Substitutions in a nanobody against a DUF3489 domain-containing protein

The target is a DUF3489 domain-containing protein from Hyphomicrobiales.

Target sequence: MAPGRGEPPVTKISKSSKNAVASTKAQKIISLLQRNAGATIAELSKATGWQAHSVRGFLSGTLKKRGFQIKSSQKEGKPRRYVIAGGDQ

Starting nanobody, numbered sequentially along the chain, as is the target: QVQLQESGGGLVAAGGSLRLSCAASGNDFIFRSMGWYRQAPGKERELVASITALGRTNYADSVKGRFTISRDNAKNTVYLAMASLKPEDTAVYYCAAGPLGRAGRPPRSPADAAYWGQGTQVTVSS

Computed backbone of the complex, before any changes:
């Protein structure tokens, strides 16, 4: 099942088979966001095949609800980059 | 509805090594903190090691430097590598999964677990 959502970003996928696929894509997002440089929405969209709005919803909704802390930053003239902040110290 | 199945327990001589595995069902493994607990006869169940969804680990003082917890999210599996085993490590070892919503919070006690495995016996002979 897609984390925090009852259905994956693509509207016609069945729950059981598509939950496994969405879990794999969720793992890709989490892995990329754990990198020191993190990722942009475009990079996450490319890695998953999800539309940008679905990636944004996953970051701001699903991952937040699961207890992940998402931070972002933007250098002038560059796209915003997102990272998962570390857990407990 | 998470099912947890431990394996890898058994009898081992003091100083020996053993690796426990715990296979978890479901799609939510990547969002859960996981833990290994143990219970010796007549004693309370205690945390041995934990790992958050982000891979941060915590250990009981009695096992630091000897035990290593790890997770493989692709296989929905958490491991406990145990080295330099002592007779006082003899116990039933339980795998446990934390609740959703606490991905970055390490379990500290049995109350932090939402689901339990059936346990696997580890016996360390002197």

All structures and outcomes here are computed predictions, not measurements, and real binding may differ.

1. The G98S/P106L variant and the starting design are expected to bind about equally: true or false? False; the variant is predicted to bind better, and becomes the reference. In the binder's CDR3, Pro106 only grazes target Asp88, whereas Leu106 packs against it and hydrogen-bonds to it through the backbone. Replacing proline frees a backbone NH, which may explain this. Position 98 makes no steady contact either way, though a contribution from it cannot be excluded.

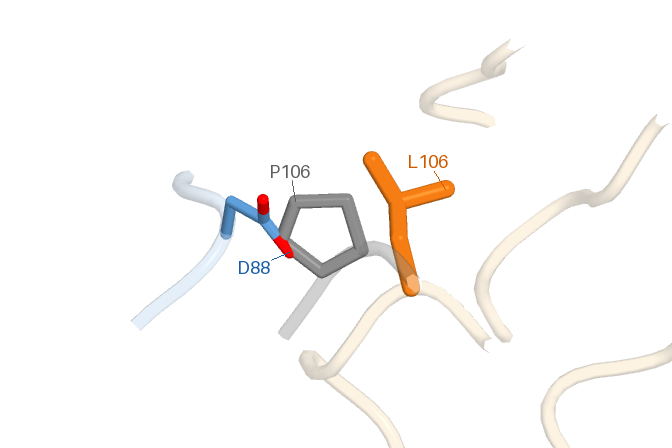
P106L beside target Asp88, with the old side chain gray, the new one orange and target residues blue. In every panel, a dashed line is a polar contact in that particular model; only those that persist from model to model count as bonds in the text.

2. Would G101D be favourable or unfavourable for predicted binding? Strongly unfavourable. Gly101, in CDR3, brushes target Lys65, Arg66 and Gly67, and with aspartate the model cannot place the nanobody reliably. An acid might seem suited to these basic neighbours, but the loop may need glycine's small size or backbone freedom.

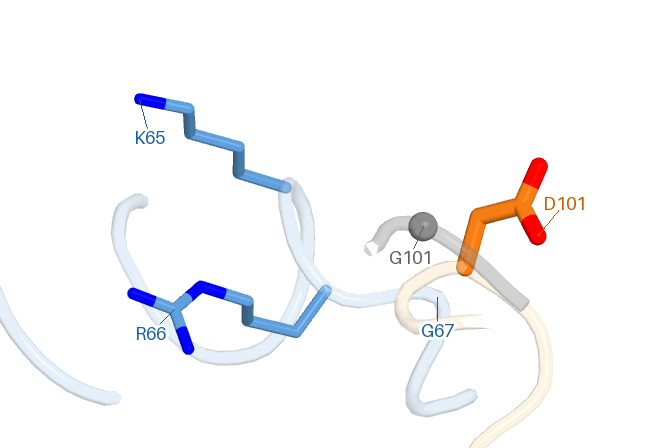
G101D with target Lys65, Arg66 and Gly67.

3. Is the computed effect of A53G/L54Q on affinity positive, negative or null? Strongly negative. In the reference's CDR2, Ala53 rests on target Phe68, while Leu54 packs against Gln34, Phe68 and Ile84 and makes a backbone hydrogen bond to Gln34. The variant has no dependable binding arrangement. Removing a methyl group and making its neighbour polar plausibly leaves this largely hydrophobic patch poorly covered.

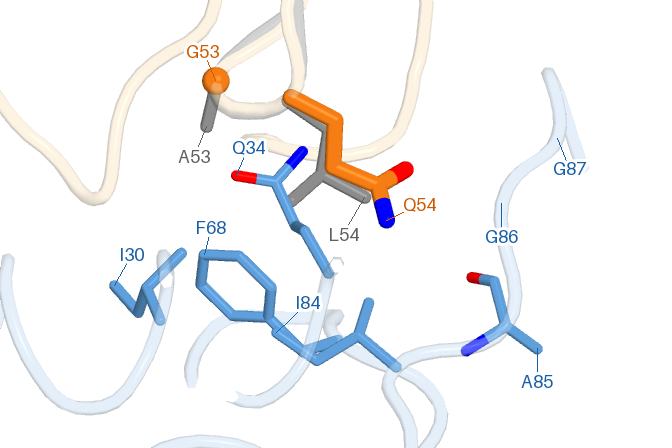
A53G/L54Q laid onto the reference's pose, near target Gln34, Phe68 and Ile84.

4. Is modelled binding worse or better with F31L/G104D? Much worse. Phe31, in CDR1, lies against target Arg66 and Phe68, and Gly104, in CDR3, skims Gly67, Gly87 and Asp88. The variant's position on the target is uncertain. Leucine gives up a flat aromatic face, and aspartate brings negative charge near target Asp88; either could be responsible.

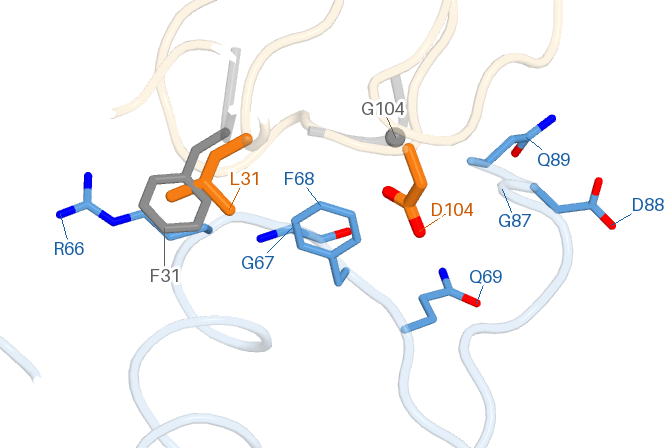
F31L/G104D with target Arg66, Gly67, Phe68, Gly87 and Asp88.

5. Is the G101Q variant predicted to bind better than the reference? No, far worse. Gly101's light touch on target Lys65, Arg66 and Gly67 again gives way to an unreliable complex. Glutamine is neutral, so charge alone cannot explain the results at this position. Crowding or restricted backbone angles would fit both replacements.

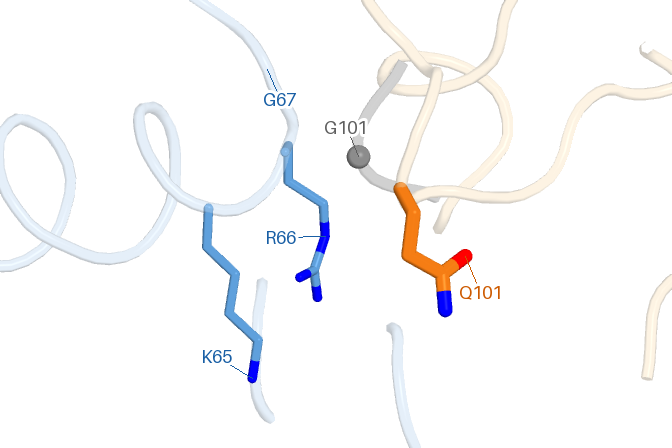
G101Q laid onto the reference's pose, near target Lys65, Arg66 and Gly67.

6. The A103P variant and the reference should bind about equally: true or false? False; the variant is predicted to bind better, and is the new reference. Ala103, in CDR3, packs on target Phe68 and forms a backbone-to-backbone hydrogen bond with Arg66. Proline, lacking an NH, loses that bond but packs against Gly67 as well as Phe68. Binder Arg102 also loses its backbone bond to Arg66. In CDR1, however, Asp28 gains a salt bridge to Arg66, and Phe31 reaches target Ile30 and Thr62. These gains, perhaps with a stiffer loop, appear to outweigh the losses.

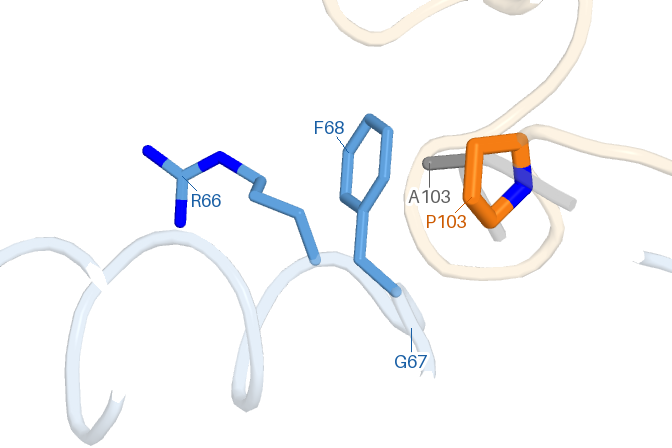
A103P with target Arg66, Gly67 and Phe68.

7. Should we expect P103A/G104Q/P107L to be favourable or unfavourable for binding? Favourable in the prediction, so all three substitutions carry forward. With alanine back, binder residues 102 and 103 recover their backbone bonds to target Arg66. Where Gly104 hardly meets Gly87 and Asp88, Gln104 packs against target Phe68 and Gln69 and hydrogen-bonds to the backbone of Gln69 and Ala85. A long side chain ending in an amide suits such exposed loop backbone. Binder Ala53 gains packing on Phe68, Phe31 loses Thr62, and position 107 still has no steady contact. No one substitution can be credited.

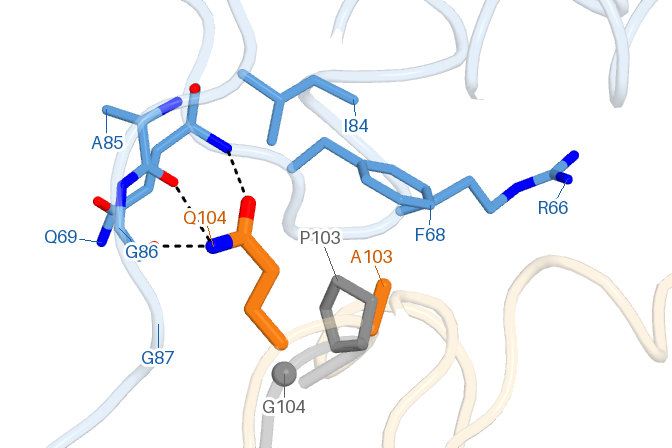
P103A/G104Q with target Arg66, Phe68, Gln69 and Ala85.

8. Is the predicted effect of F31Y/Q104L on affinity positive, negative or null? Negative. Binder Tyr31 keeps phenylalanine's packing against target Ile30, Arg66 and Phe68. Leu104 cannot make glutamine's side-chain hydrogen bonds, and merely brushes Gly67, Phe68, Gln69, Ala85 and Gly87. The contacts point toward position 104, although tyrosine's hydroxyl may have its own cost.

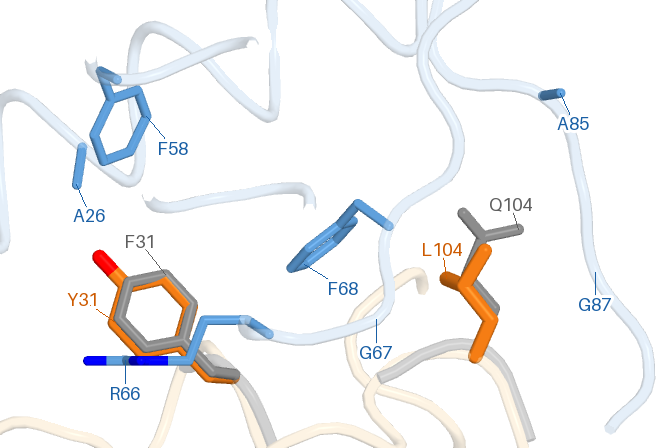
F31Y/Q104L with target Arg66, Gly67, Phe68, Ala85 and Gly87.

9. Does L100D/A103V make predicted binding worse or better? Far worse. In the reference's CDR3, Leu100 leans on target Arg66, while Ala103 bonds to its backbone and touches Phe68. No trustworthy arrangement emerges for the variant. Aspartate offers charge but little nonpolar surface for the arginine's long stem, and branched valine may crowd the backbone pairing.

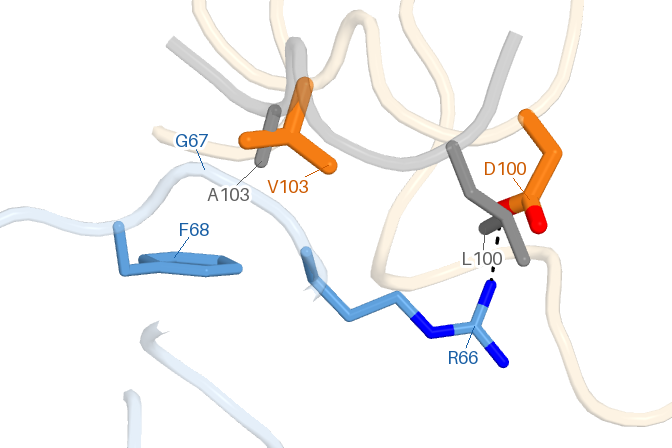
L100D/A103V with target Arg66, Gly67 and Phe68.

10. Is the L54T/A103F variant predicted to be the better binder here? No, it is predicted to be much worse, and the model cannot settle where it sits. Threonine is shorter and more polar than Leu54, which spans target Gln34, Phe68 and Ile84. Phenylalanine is far larger than Ala103, which lies close against Arg66 and Phe68. One site may be underfilled, the other overfilled, or both.

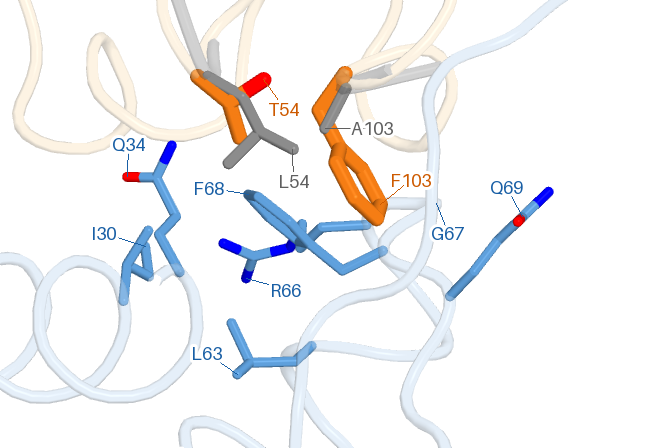
L54T/A103F laid onto the reference's pose, near target Gln34, Arg66 and Phe68.

11. The F31Q/L54F/G101S variant is expected to bind about as well as the reference: true or false? False; it is predicted to bind far worse, with no reliable placement. Glutamine removes the ring that meets target Ile30, Arg66 and Phe68. Phenylalanine replaces the leucine against Gln34, Phe68 and Ile84 with a larger, flatter group. Serine adds a side chain beside Lys65, Arg66 and Gly67, where glycine has already proved hard to replace. Their shares cannot be separated.

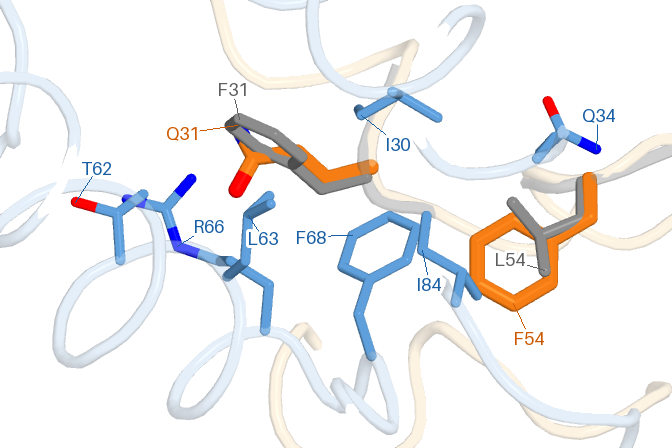
F31Q/L54F laid onto the reference's pose, near target Ile30, Gln34, Arg66, Phe68 and Ile84.

12. Is I30L/Q104D favourable or unfavourable for modelled binding? Very unfavourable. In CDR1, Leu30 keeps isoleucine's contact with target Ala26 and adds target Gln27 and Ile30. Asp104, however, trades glutamine's contacts with Phe68, Gln69 and Ala85 for packing on Gly87 and a hydrogen bond to its backbone. Binder Arg102 also loses its backbone bond to Arg66. Aspartate is shorter and cannot donate side-chain hydrogen bonds, which makes it the likelier cause.

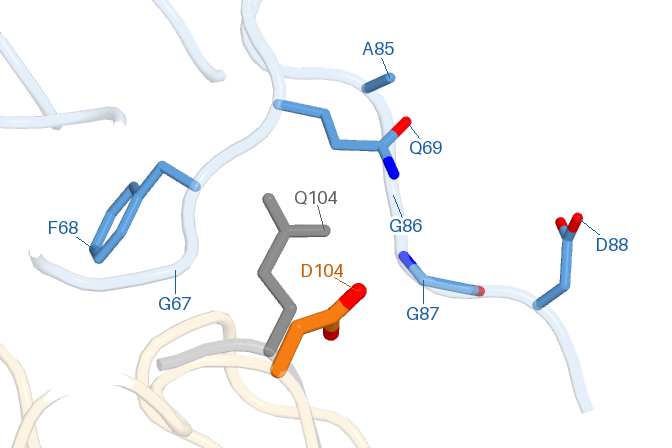
Q104D with target Phe68, Gln69, Ala85 and Gly87.

13. Would D28Q/A103Y have a positive, negative or null effect on computed affinity? A large negative one, leaving the complex ill defined. Binder Asp28 only grazes target Arg66 in this reference, though glutamine removes any charge attraction. Tyrosine puts a bulky ring where Ala103 fits against Arg66 and Phe68. Crowding there would agree with the valine and phenylalanine variants, but none of these changes position 103 alone.

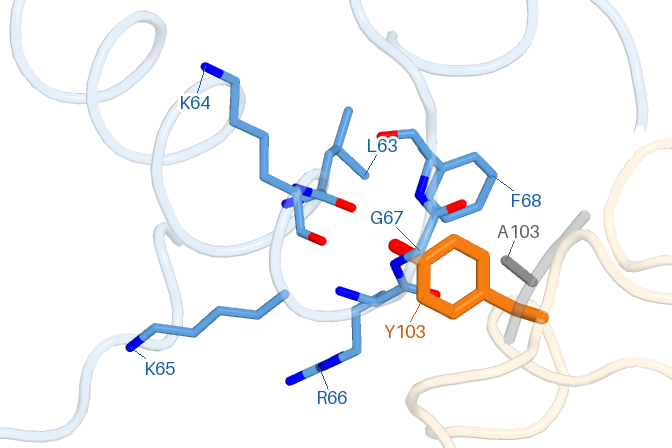
A103Y laid onto the reference's pose, near target Arg66, Gly67 and Phe68.

14. Is binding expected to be worse or better with R102K/L106Y? Better, and this variant becomes the reference. Lys102 keeps arginine's bond to target Arg66, as suits a contact between backbones. Leu106 by now barely reaches target Asp88, whereas Tyr106 packs against Asp88 and Gln89. CDR2 also gains: Thr52 packs on and hydrogen-bonds to Asp88, and Arg56 bonds to the backbone of Gly86. The broad ring may help hold the target's tail against the nanobody, though lysine could also contribute.

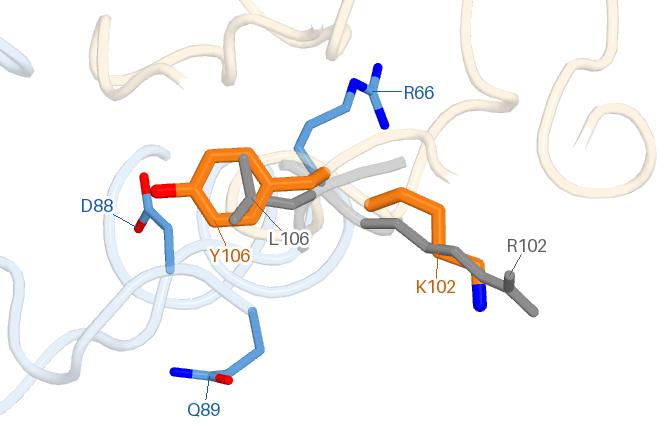
R102K/L106Y with target Arg66, Asp88 and Gln89.

15. Is the N27S/R105L/Y106Q variant predicted to outdo the reference? No, it is predicted to bind much worse. In CDR1, the shorter Ser27 loses asparagine's contact with target Asn19. In CDR3, Leu105 loses arginine's packing on Gln89, and Gln106 only skims Gln89 where tyrosine covers both it and Asp88. Binder Thr52 also lets go of Asp88, and Phe31 of Phe58. Much of the loss falls on the target's acidic tail, which probably prefers a basic residue and a broad ring nearby.

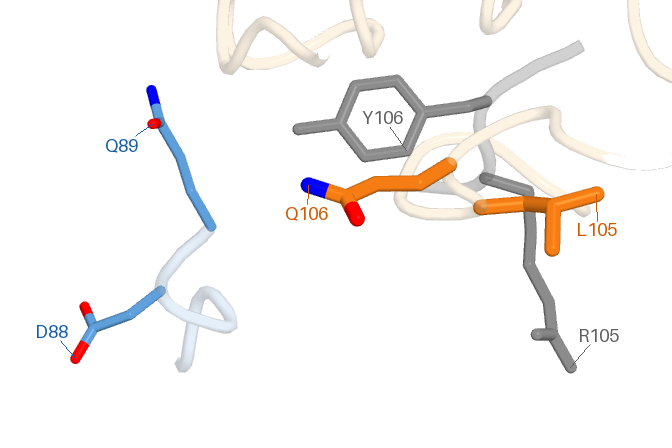
R105L/Y106Q with target Asp88 and Gln89.

16. The R105K/R108K variant and the reference should bind about equally: true or false? False; the variant is predicted to bind worse. In CDR3, Arg105 packs on target Gln89 and Arg108 grazes it, but neither lysine makes steady contact. Binder Thr52 loses Asp88, and Arg56 loses its bond to Gly86. Charge is conserved, so arginine's reach and flat guanidinium group may be what matters.

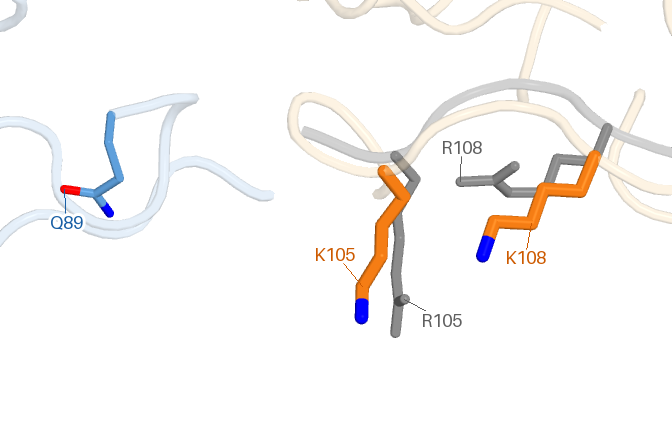
R105K/R108K with target Gln89.

17. Does the prediction make T52N/A103I favourable or unfavourable for binding? Strongly unfavourable, with no dependable fit to the target. Binder Thr52 packs on and hydrogen-bonds to target Asp88; asparagine can donate such a bond too, but with different geometry. Isoleucine adds branched bulk where Ala103 nestles against Arg66, Gly67 and Phe68. Crowding is again plausible, without clearing asparagine of blame.

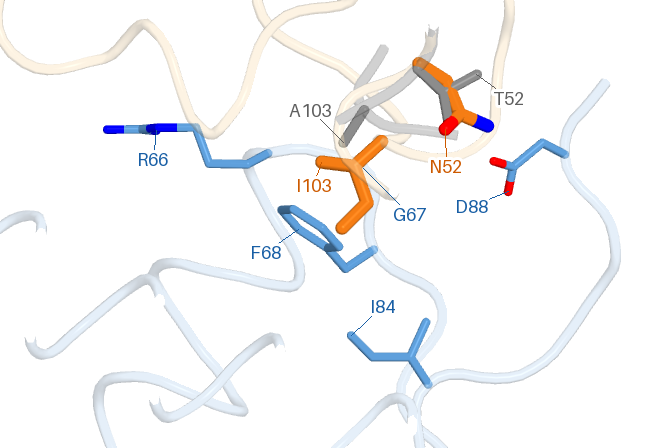
T52N/A103I with target Arg66, Gly67, Phe68 and Asp88.

18. Is the modelled effect of R56S/R108S on affinity positive, negative or null? About null, and the reference stays. In CDR2, Ser56 gives up arginine's salt bridge to target Asp88 and its bond to the Gly86 backbone, but still packs on Asp88 and hydrogen-bonds to it, which may compensate. Ser108 loses only a faint touch on Gln89. Arg108 thus looks dispensable, suggesting that Arg105 matters more in variant 16.

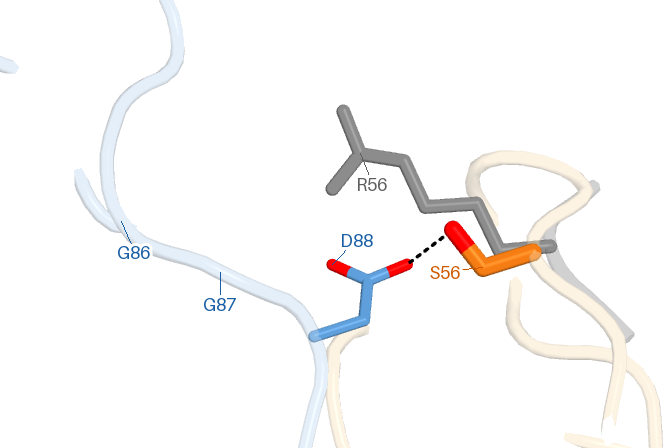
R56S with target Gly86, Gly87 and Asp88.

The best design overall is variant 14, which differs from the start by G98S/R102K/G104Q/P106Y/P107L. It is predicted to bind far better than the starting nanobody, with a confidently modelled interface.

Final sequence: QVQLQESGGGLVAAGGSLRLSCAASGNDFIFRSMGWYRQAPGKERELVASITALGRTNYADSVKGRFTISRDNAKNTVYLAMASLKPEDTAVYYCAASPLGKAQRYLRSPADAAYWGQGTQVTVSS

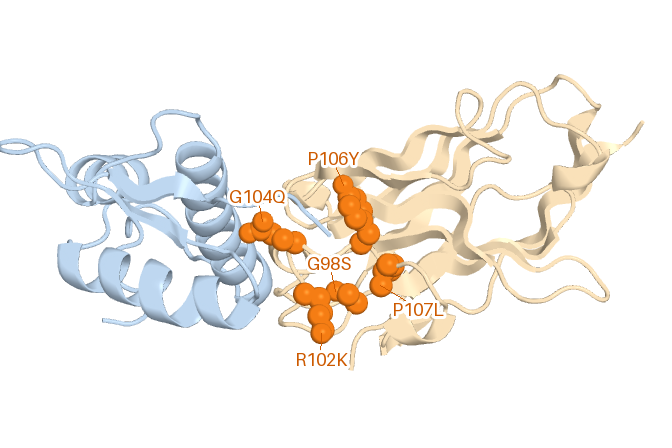
The whole final complex, with the target pale blue, the binder pale orange and side chains that differ from the start as orange spheres.

What, then, does this target want? The predictions favor nonpolar cover around target Phe68, supplied by binder Phe31, Ala53 and Leu54, with Leu100 against target Arg66. Binder residues 101 to 103 hydrogen-bond to the Arg66 backbone. Here the predictions favor glycine at 101, accept lysine or arginine at 102, and prefer a compact residue at 103, either alanine or proline.

Toward the target's tail, they favor a long, neutral hydrogen-bonding side chain at 104, where glutamine reaches target Gln69, Ala85, Gly86, Asp88 and Gln89. Binder Arg105 and an aromatic residue at 106 pack on the tail, while Thr52 and either arginine or serine at 56 engage Asp88.

The clearest thing to avoid is replacing Gly101. With less certainty, since these substitutions come in combinations, the predictions also disfavor branched or aromatic side chains at 103, aspartate or leucine at 104, losing the ring at 31, and replacing Leu54, Leu100 or Arg105.